# Tuning a minibinder against a uracil-DNA glycosylase-like protein

The target is a uracil-DNA glycosylase-like domain-containing protein from Arachidicoccus, possibly just one domain of it.

Target sequence: MKTEHHPYEPFIPENLEILIVGSFPGKEQTQSTELLNNWFYGAPRNQFWKIIESVFEKELKTREAKQQLFYSLNIGLADVILKAKRTANTNLDQNLDIVEWNDKALKIILLQYPNVCVLCTSKFVEKHFRKLFPYFKNIRSLPSPSPRYATMSLKEKVEAYKKMLAIFDHL

Starting minibinder, 84 residues: MTAREFLRKYFTKEEAATLIAYLVDLAEDGKLPELKGEEAEIAEKFLDWFFAEEDGEEYEGNPEFDYEEIREVLERALEKLRAQ

Computed backbone of the complex, before any changes:
Amino acid sequence: MKTEHHPYEPFIPENLEILIVGSFPGKEQTQSTELLNNWFYGAPRNQFWKIIESVFEKELKTREAKQQLFYSLNIGLADVILKAKRTANTNLDQNLDIVEWNDKALKIILLQYPNVCVLCTSKFVEKHFRKLFPYFKNIRSLPSPSPRYATMSLKEKVEAYKKMLAIFDHL
Amino acid sequence: MTAREFLRKYFTKEEAATLIAYLVDLAEDGKLPELKGEEAEIAEKFLDWFFAEEDGEEYEGNPEFDYEEIREVLERALEKLRAQ
Repeated sequence: MKTEHHPYEPFIPENLEILIVGSFPGKEQTQSTELLNNWFYGAPRNQFWKIIESVFEKELKTREAKQQLFYSLNIGLADVILKAKRTANTNLDQNLDIVEWNDKALKIILLQYPNVCVLCTSKFVEKHFRKLFPYFKNIRSLPSPSPRYATMSLKEKVEAYKKMLAIFDHL
Repeated sequence: MTAREFLRKYFTKEEAATLIAYLVDLAEDGKLPELKGEEAEIAEKFLDWFFAEEDGEEYEGNPEFDYEEIREVLERALEKLRAQ
């Protein structure tokens, strides 16, 4: 399998307060240039943007609408993996052989925004983020927005995101 | 009956979560046809039902479902997972 590169730079609002950190985009984002409104969490059944729409009561049909909302809320997006090979043509994190972590970009962000709260979108991400930055403590986790994480319903995920974001006065 | 109510009727919470994850993996890999051909169509229909309801949408196919057929396909998928 070919090495896949993260297609997106970290999205960092000027006054970053919360950085939501995922693992790596799906194959539809890394292997295709034809998906015009594609961005972080763009896989067809991924629930992230549906959760965000419900939390903020907004319709987010375009990449630009998503970016405008997060910019206005001082919420950034990044992933822990910069380069990987898929051991199978799936969106599973466990089917990724990591070639390069995104630690250099993340380090710059954490140095520039030392008070940022990092919200990891899975336990996999949290585990690896803590290993990369063992001295950085302002880290919490969100339920995975992956459709594979079906133990928690979409409604339950929305409530968990609301509770987390309420701590930071973003509701 | 909702898709989650259907799952609770025939499967434990853990079995249901495992089935959804497995079927999503197959669908994303383009491997649903590796279930026997007719089972692939039924599995895709079930996934469309499940995720439409997660999105808060009505799924127009509900009155036309053969629930016993869907149950049997899901039970066989679970058996395949456990044999691995």

The site combines basic target residues (K27, R45, K50, R148) with nonpolar ones (L92, P147, A150, L154), and the binder meets it mainly through helices 2 and 3. All structures and binding effects here are model predictions, so experiments could disagree. Each design is made from, and compared with, the current lead, initially the starting binder. Mutated positions always belong to the binder.

## Design 1

What happens with D to Y at position 25 and F to L at position 51? On helix 2, D25 touches target L92 and forms a salt bridge with R148. On helix 3, F51 rests against target R45 and P147.

Result: The pair is predicted to weaken binding and is dropped. No reliable pose emerges. Tyrosine may be too bulky, or leucine may cover less surface than the aromatic ring.

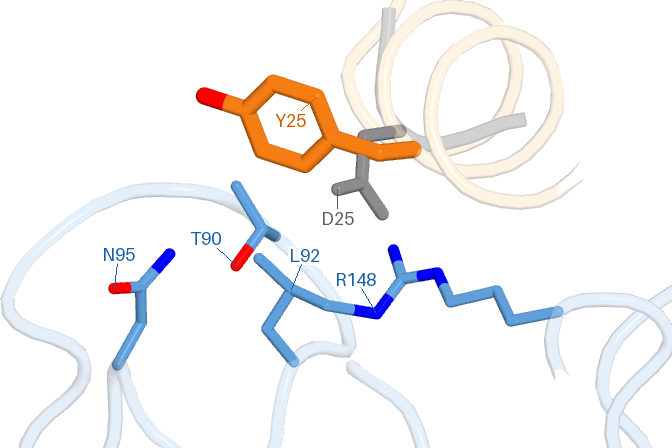
D to Y at position 25, with the old side chain gray, the new one orange, and target T90, L92, N95 and R148 blue. Here and below, any dashes link polar atoms that lie close in one sampled model; only those that persist from model to model count as bonds in the text.

## Design 2

What follows from K to R at position 13 and E to Q at position 54? K13, on helix 2, grazes target T151. E54, on helix 3, lies against target L154 and hydrogen-bonds to its backbone.

Result: Binding is predicted to weaken, so the current lead stays. The binder cannot be placed confidently. Neutral glutamine might be a poorer backbone partner than a carboxylate, though either mutation could be responsible.

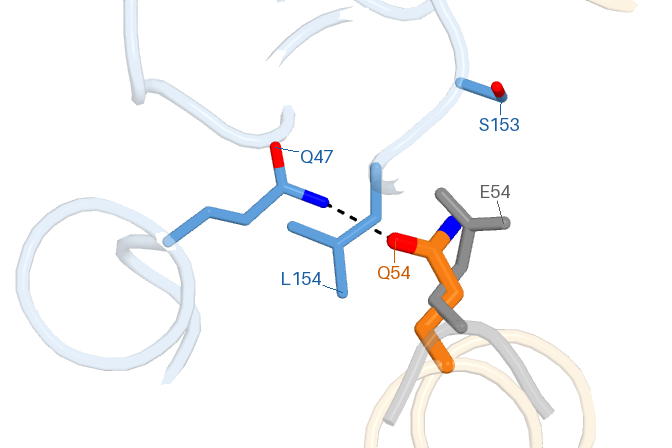
E to Q at position 54, beside target Q47, S153 and L154.

## Design 3

How does helix 2 respond to A to E at position 27 and D to R at position 29? A27 scarcely reaches target R45. D29 pairs with target K27, touches T90 and hydrogen-bonds to its backbone.

Result: These mutations are predicted to strengthen binding greatly, and both are carried forward. E27 forms a salt bridge with target R45, while R29 keeps only the T90 packing. Binder A17 gains contact with target A150, and binder E28 with target T90 and N91, but binder D55 loses its salt bridge to target K50. The new charge pair plausibly helps, although the mutations share the credit.

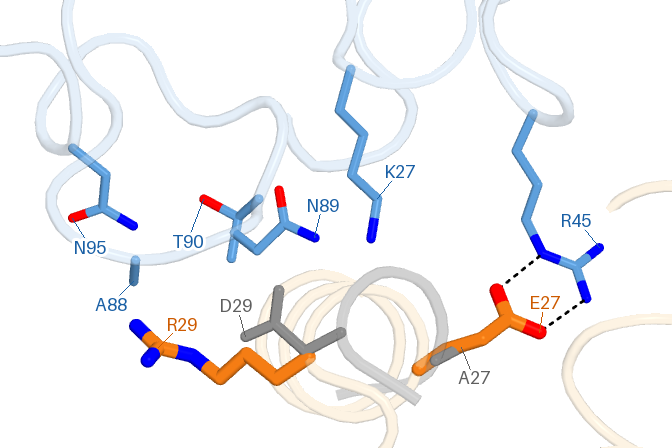
A to E at position 27 and D to R at position 29, near target K27, R45 and T90.

## Design 4

On helix 3, D55 now simply leans on target K50. What does D to N at position 55 do?

Result: It is predicted to strengthen binding and joins the current lead. N55 still touches target K50, which gains a salt bridge with binder E57. Removing one charge while preserving shape may let the neighboring acid reach the lysine.

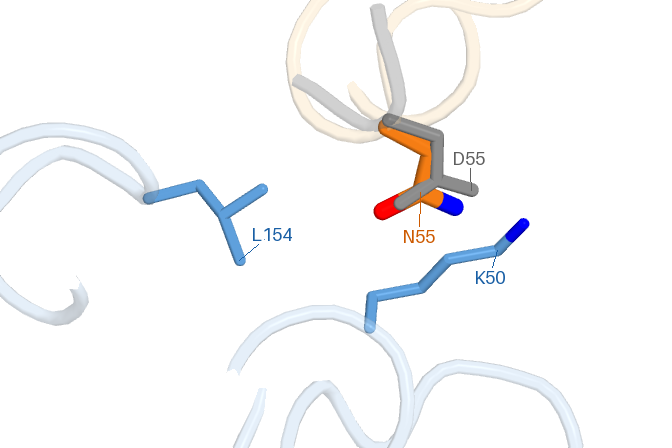
D to N at position 55, with target K50 and L154.

## Design 5

What about R to D at position 29 with E to D at position 54? R29 touches target T90, and E54 holds target L154 through packing and a backbone hydrogen bond.

Result: Predicted binding is about the same, and neither mutation is kept. D29 regains the salt bridge to target K27. D54 retains target L154, touches S153 and hydrogen-bonds to Q47, which also bonds to binder N55. The added contacts bring no net benefit, perhaps because the mutations offset each other.

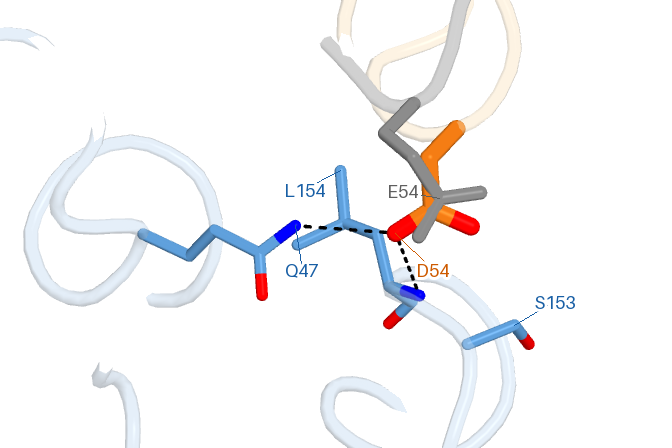
E to D at position 54, among target Q47, S153 and L154.

## Design 6

K13 brushes target T151, and N55 sits against target K50. How do K to E at position 13 and N to T at position 55 fare?

Result: Together they are predicted to weaken binding and are set aside. E13 has no lasting partner, while T55 touches target K50 and L154. The contacts do not explain the loss, though beta-branched threonine generally suits helices poorly.

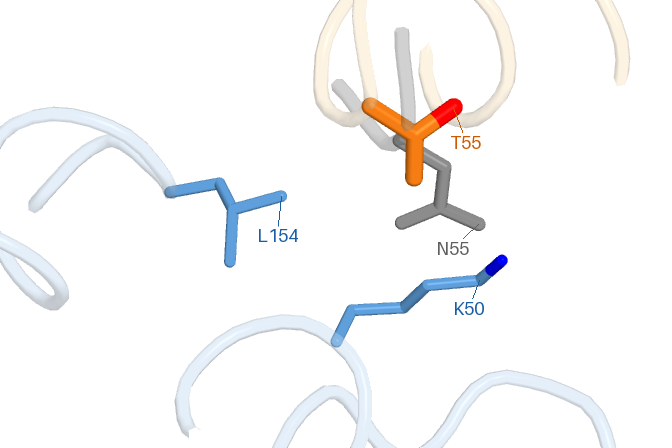
N to T at position 55, next to target K50 and L154.

## Design 7

R82, on helix 4, has no persistent contact with the target. What is the effect of R to K at position 82?

Result: Binding is predicted to stay essentially unchanged, and the current lead remains. K82 also lacks a partner, consistent with a charge-preserving swap outside the interface.

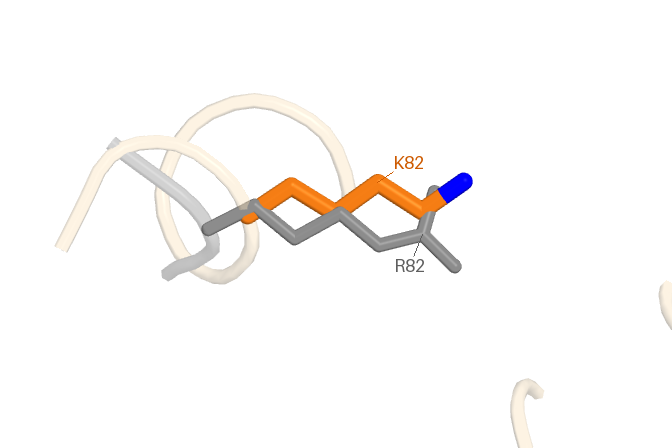
R to K at position 82, with no target residue near enough to draw.

## Design 8

What if R to A at position 4 accompanies E to D at position 54? R4, on helix 1, hydrogen-bonds to the backbone of target A150 and touches S153. E54 engages target L154.

Result: Little change in binding is predicted, so neither is adopted. A4 loses the arginine's contacts, while D54 again adds target Q47 and S153. Either binder R4 contributes little or D54 makes up for it.

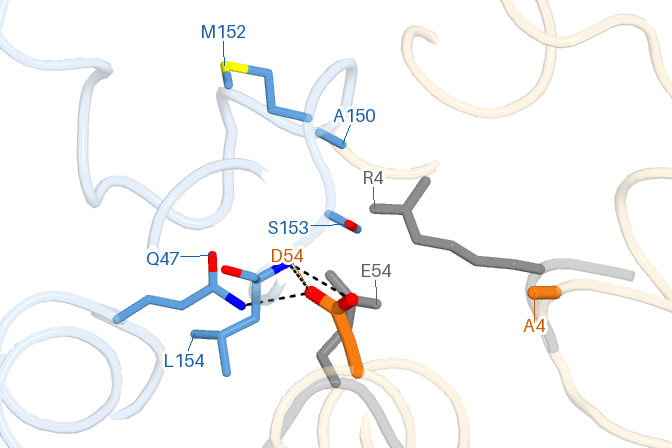
R to A at position 4 and E to D at position 54, with target Q47, A150, S153 and L154.

## Design 9

E57, in a binder loop, forms a salt bridge with target K50. What comes of E to N at position 57?

Result: The mutation is predicted to weaken binding, and E57 stays. Shorter, neutral N57 makes no stable contact, suggesting that glutamate's charge and reach matter here.

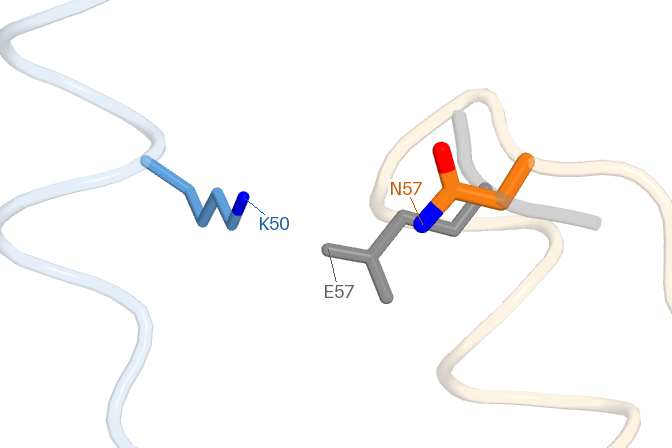
E to N at position 57, with target K50.

## Design 10

How does D to T at position 25 combine with E to D at position 54? D25 pairs with target R148, and E54 contacts target L154 and its backbone.

Result: The combination is predicted to strengthen binding and becomes the current lead. T25 only skims target N95 and R148, while D54 touches target S153 and hydrogen-bonds to Q47 and the L154 backbone. Binder T18 and A21 settle against target L92, and binder R29 bonds to the target T87 backbone, although binder A17 and E28 lose contacts. Helix 2 may seat better, but neither mutation is tested alone.

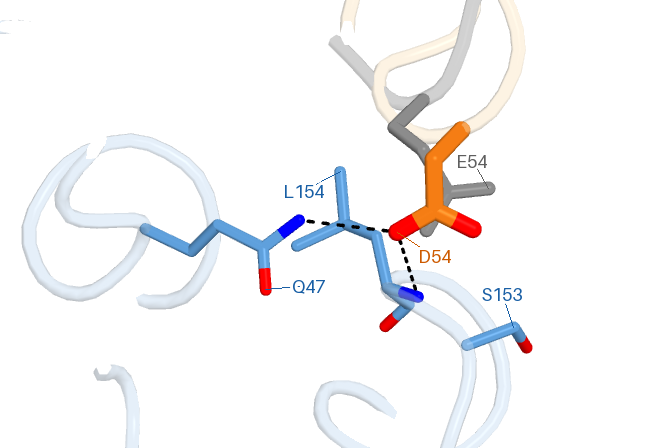
E to D at position 54, shown with target Q47, S153 and L154.

## Design 11

What do V to I at position 24 and E to Y at position 44 do? V24, on helix 2, nestles against target P147 and R148. E44, on helix 3, lightly touches target R45.

Result: Binding is predicted to weaken sharply, and both are discarded. I24 keeps the same partners and Y44 finds none. Binder T25 and E28 gain contacts, but those just made with target L92 and T87 disappear. Extra bulk may displace helix 2, or losing an acid near target R45 may cost attraction.

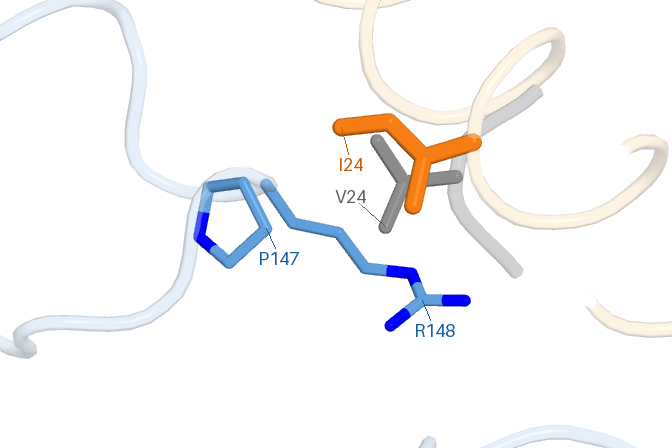
V to I at position 24, against target P147 and R148.

## Design 12

A21, on helix 2, lies against target L92 and R148, while E44 grazes target R45. What follows from A to L at position 21 and E to N at position 44?

Result: This pair is predicted to weaken binding greatly and is not kept. Without a dependable pose the cause is uncertain. Leucine may overfill a tight space, or the charge at position 44 may matter.

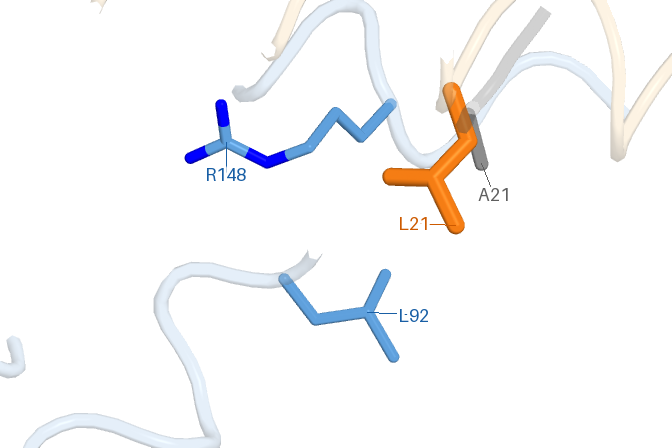
A to L at position 21, beside target L92 and R148.

## Design 13

How do F to L at position 51 and N to D at position 55 perform? F51 covers target R45 and P147. N55 now hydrogen-bonds to target Q47 and touches K50 and L154.

Result: Much weaker binding is predicted, with no trustworthy pose, and the current lead stands. Both mutations are suspect: leucine also appears in design 1, and aspartate reverses design 4.

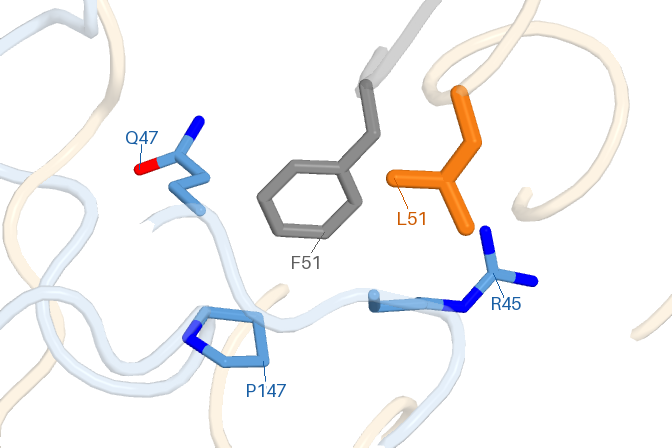
F to L at position 51, laid onto the earlier design's pose, with target R45, Q47 and P147.

## Design 14

R29 now hydrogen-bonds to the backbones of target T87 and N95, and to the N95 side chain. What does R to D at position 29 do alone?

Result: It is predicted to weaken binding, so arginine stays. D29 merely touches target T90. Binder T18 and A21 leave target L92, and binder Q84 loses its bond to target T90. Arginine's reach probably helps anchor helix 2 to this loop.

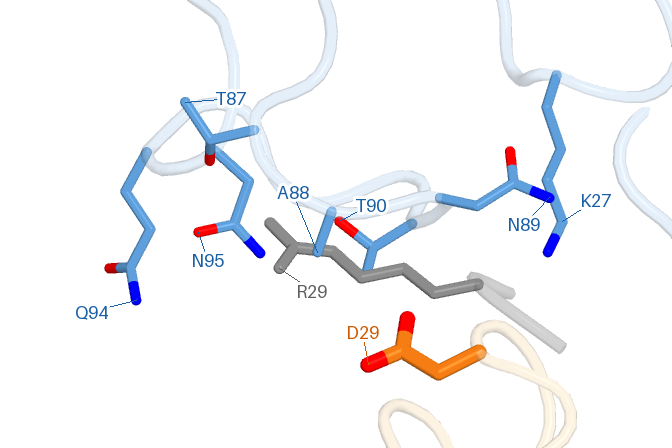
R to D at position 29, near target K27, T87, T90 and N95.

## Design 15

E27 lies along target R45 in a salt bridge, and E44 brushes the same arginine. What happens with E to D at position 27 and E to N at position 44?

Result: The mutations are predicted to weaken binding severely and are dropped. No convincing pose is found. Aspartate may fall short of target R45, while asparagine removes a nearby negative charge.

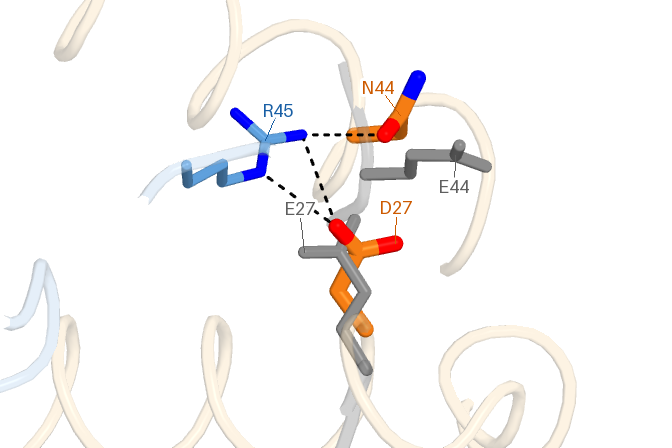
E to D at position 27 and E to N at position 44, with target R45.

## What this target wants

Design 10 is the best overall, with far stronger predicted binding than the start. It carries the new residues T25, E27, R29, D54 and N55.

Final sequence: MTAREFLRKYFTKEEAATLIAYLVTLEERGKLPELKGEEAEIAEKFLDWFFAEDNGEEYEGNPEFDYEEIREVLERALEKLRAQ

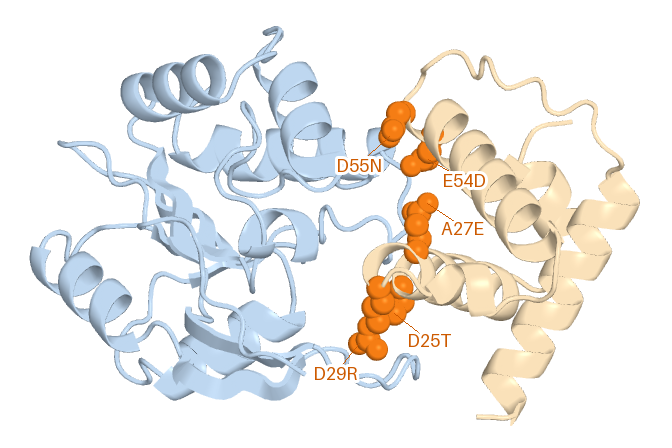
The final complex, with the target pale blue, the binder pale orange and side chains that differ from the start as orange spheres.

The predictions favor acids that reach the target's basic residues: binder E27 and D48 at target R45, binder E28 at target R148, and binder E57 at target K50. Of these, only E57 is tested alone. Acids are not preferred everywhere, however. Single mutations favor a long hydrogen-bond donor, arginine, at position 29 and neutral asparagine at 55, each over aspartate. Threonine at 25 and aspartate at 54 are favored as a pair.

For packing, the predictions favor compact binder A21 and V24 against target L92, P147 and R148, and aromatic binder F51 over target R45 and P147. They argue against added bulk at 21, 24 or 25, smaller side chains at 27 or 51, and loss of the acid at 44, although each of these cautions rests on paired mutations.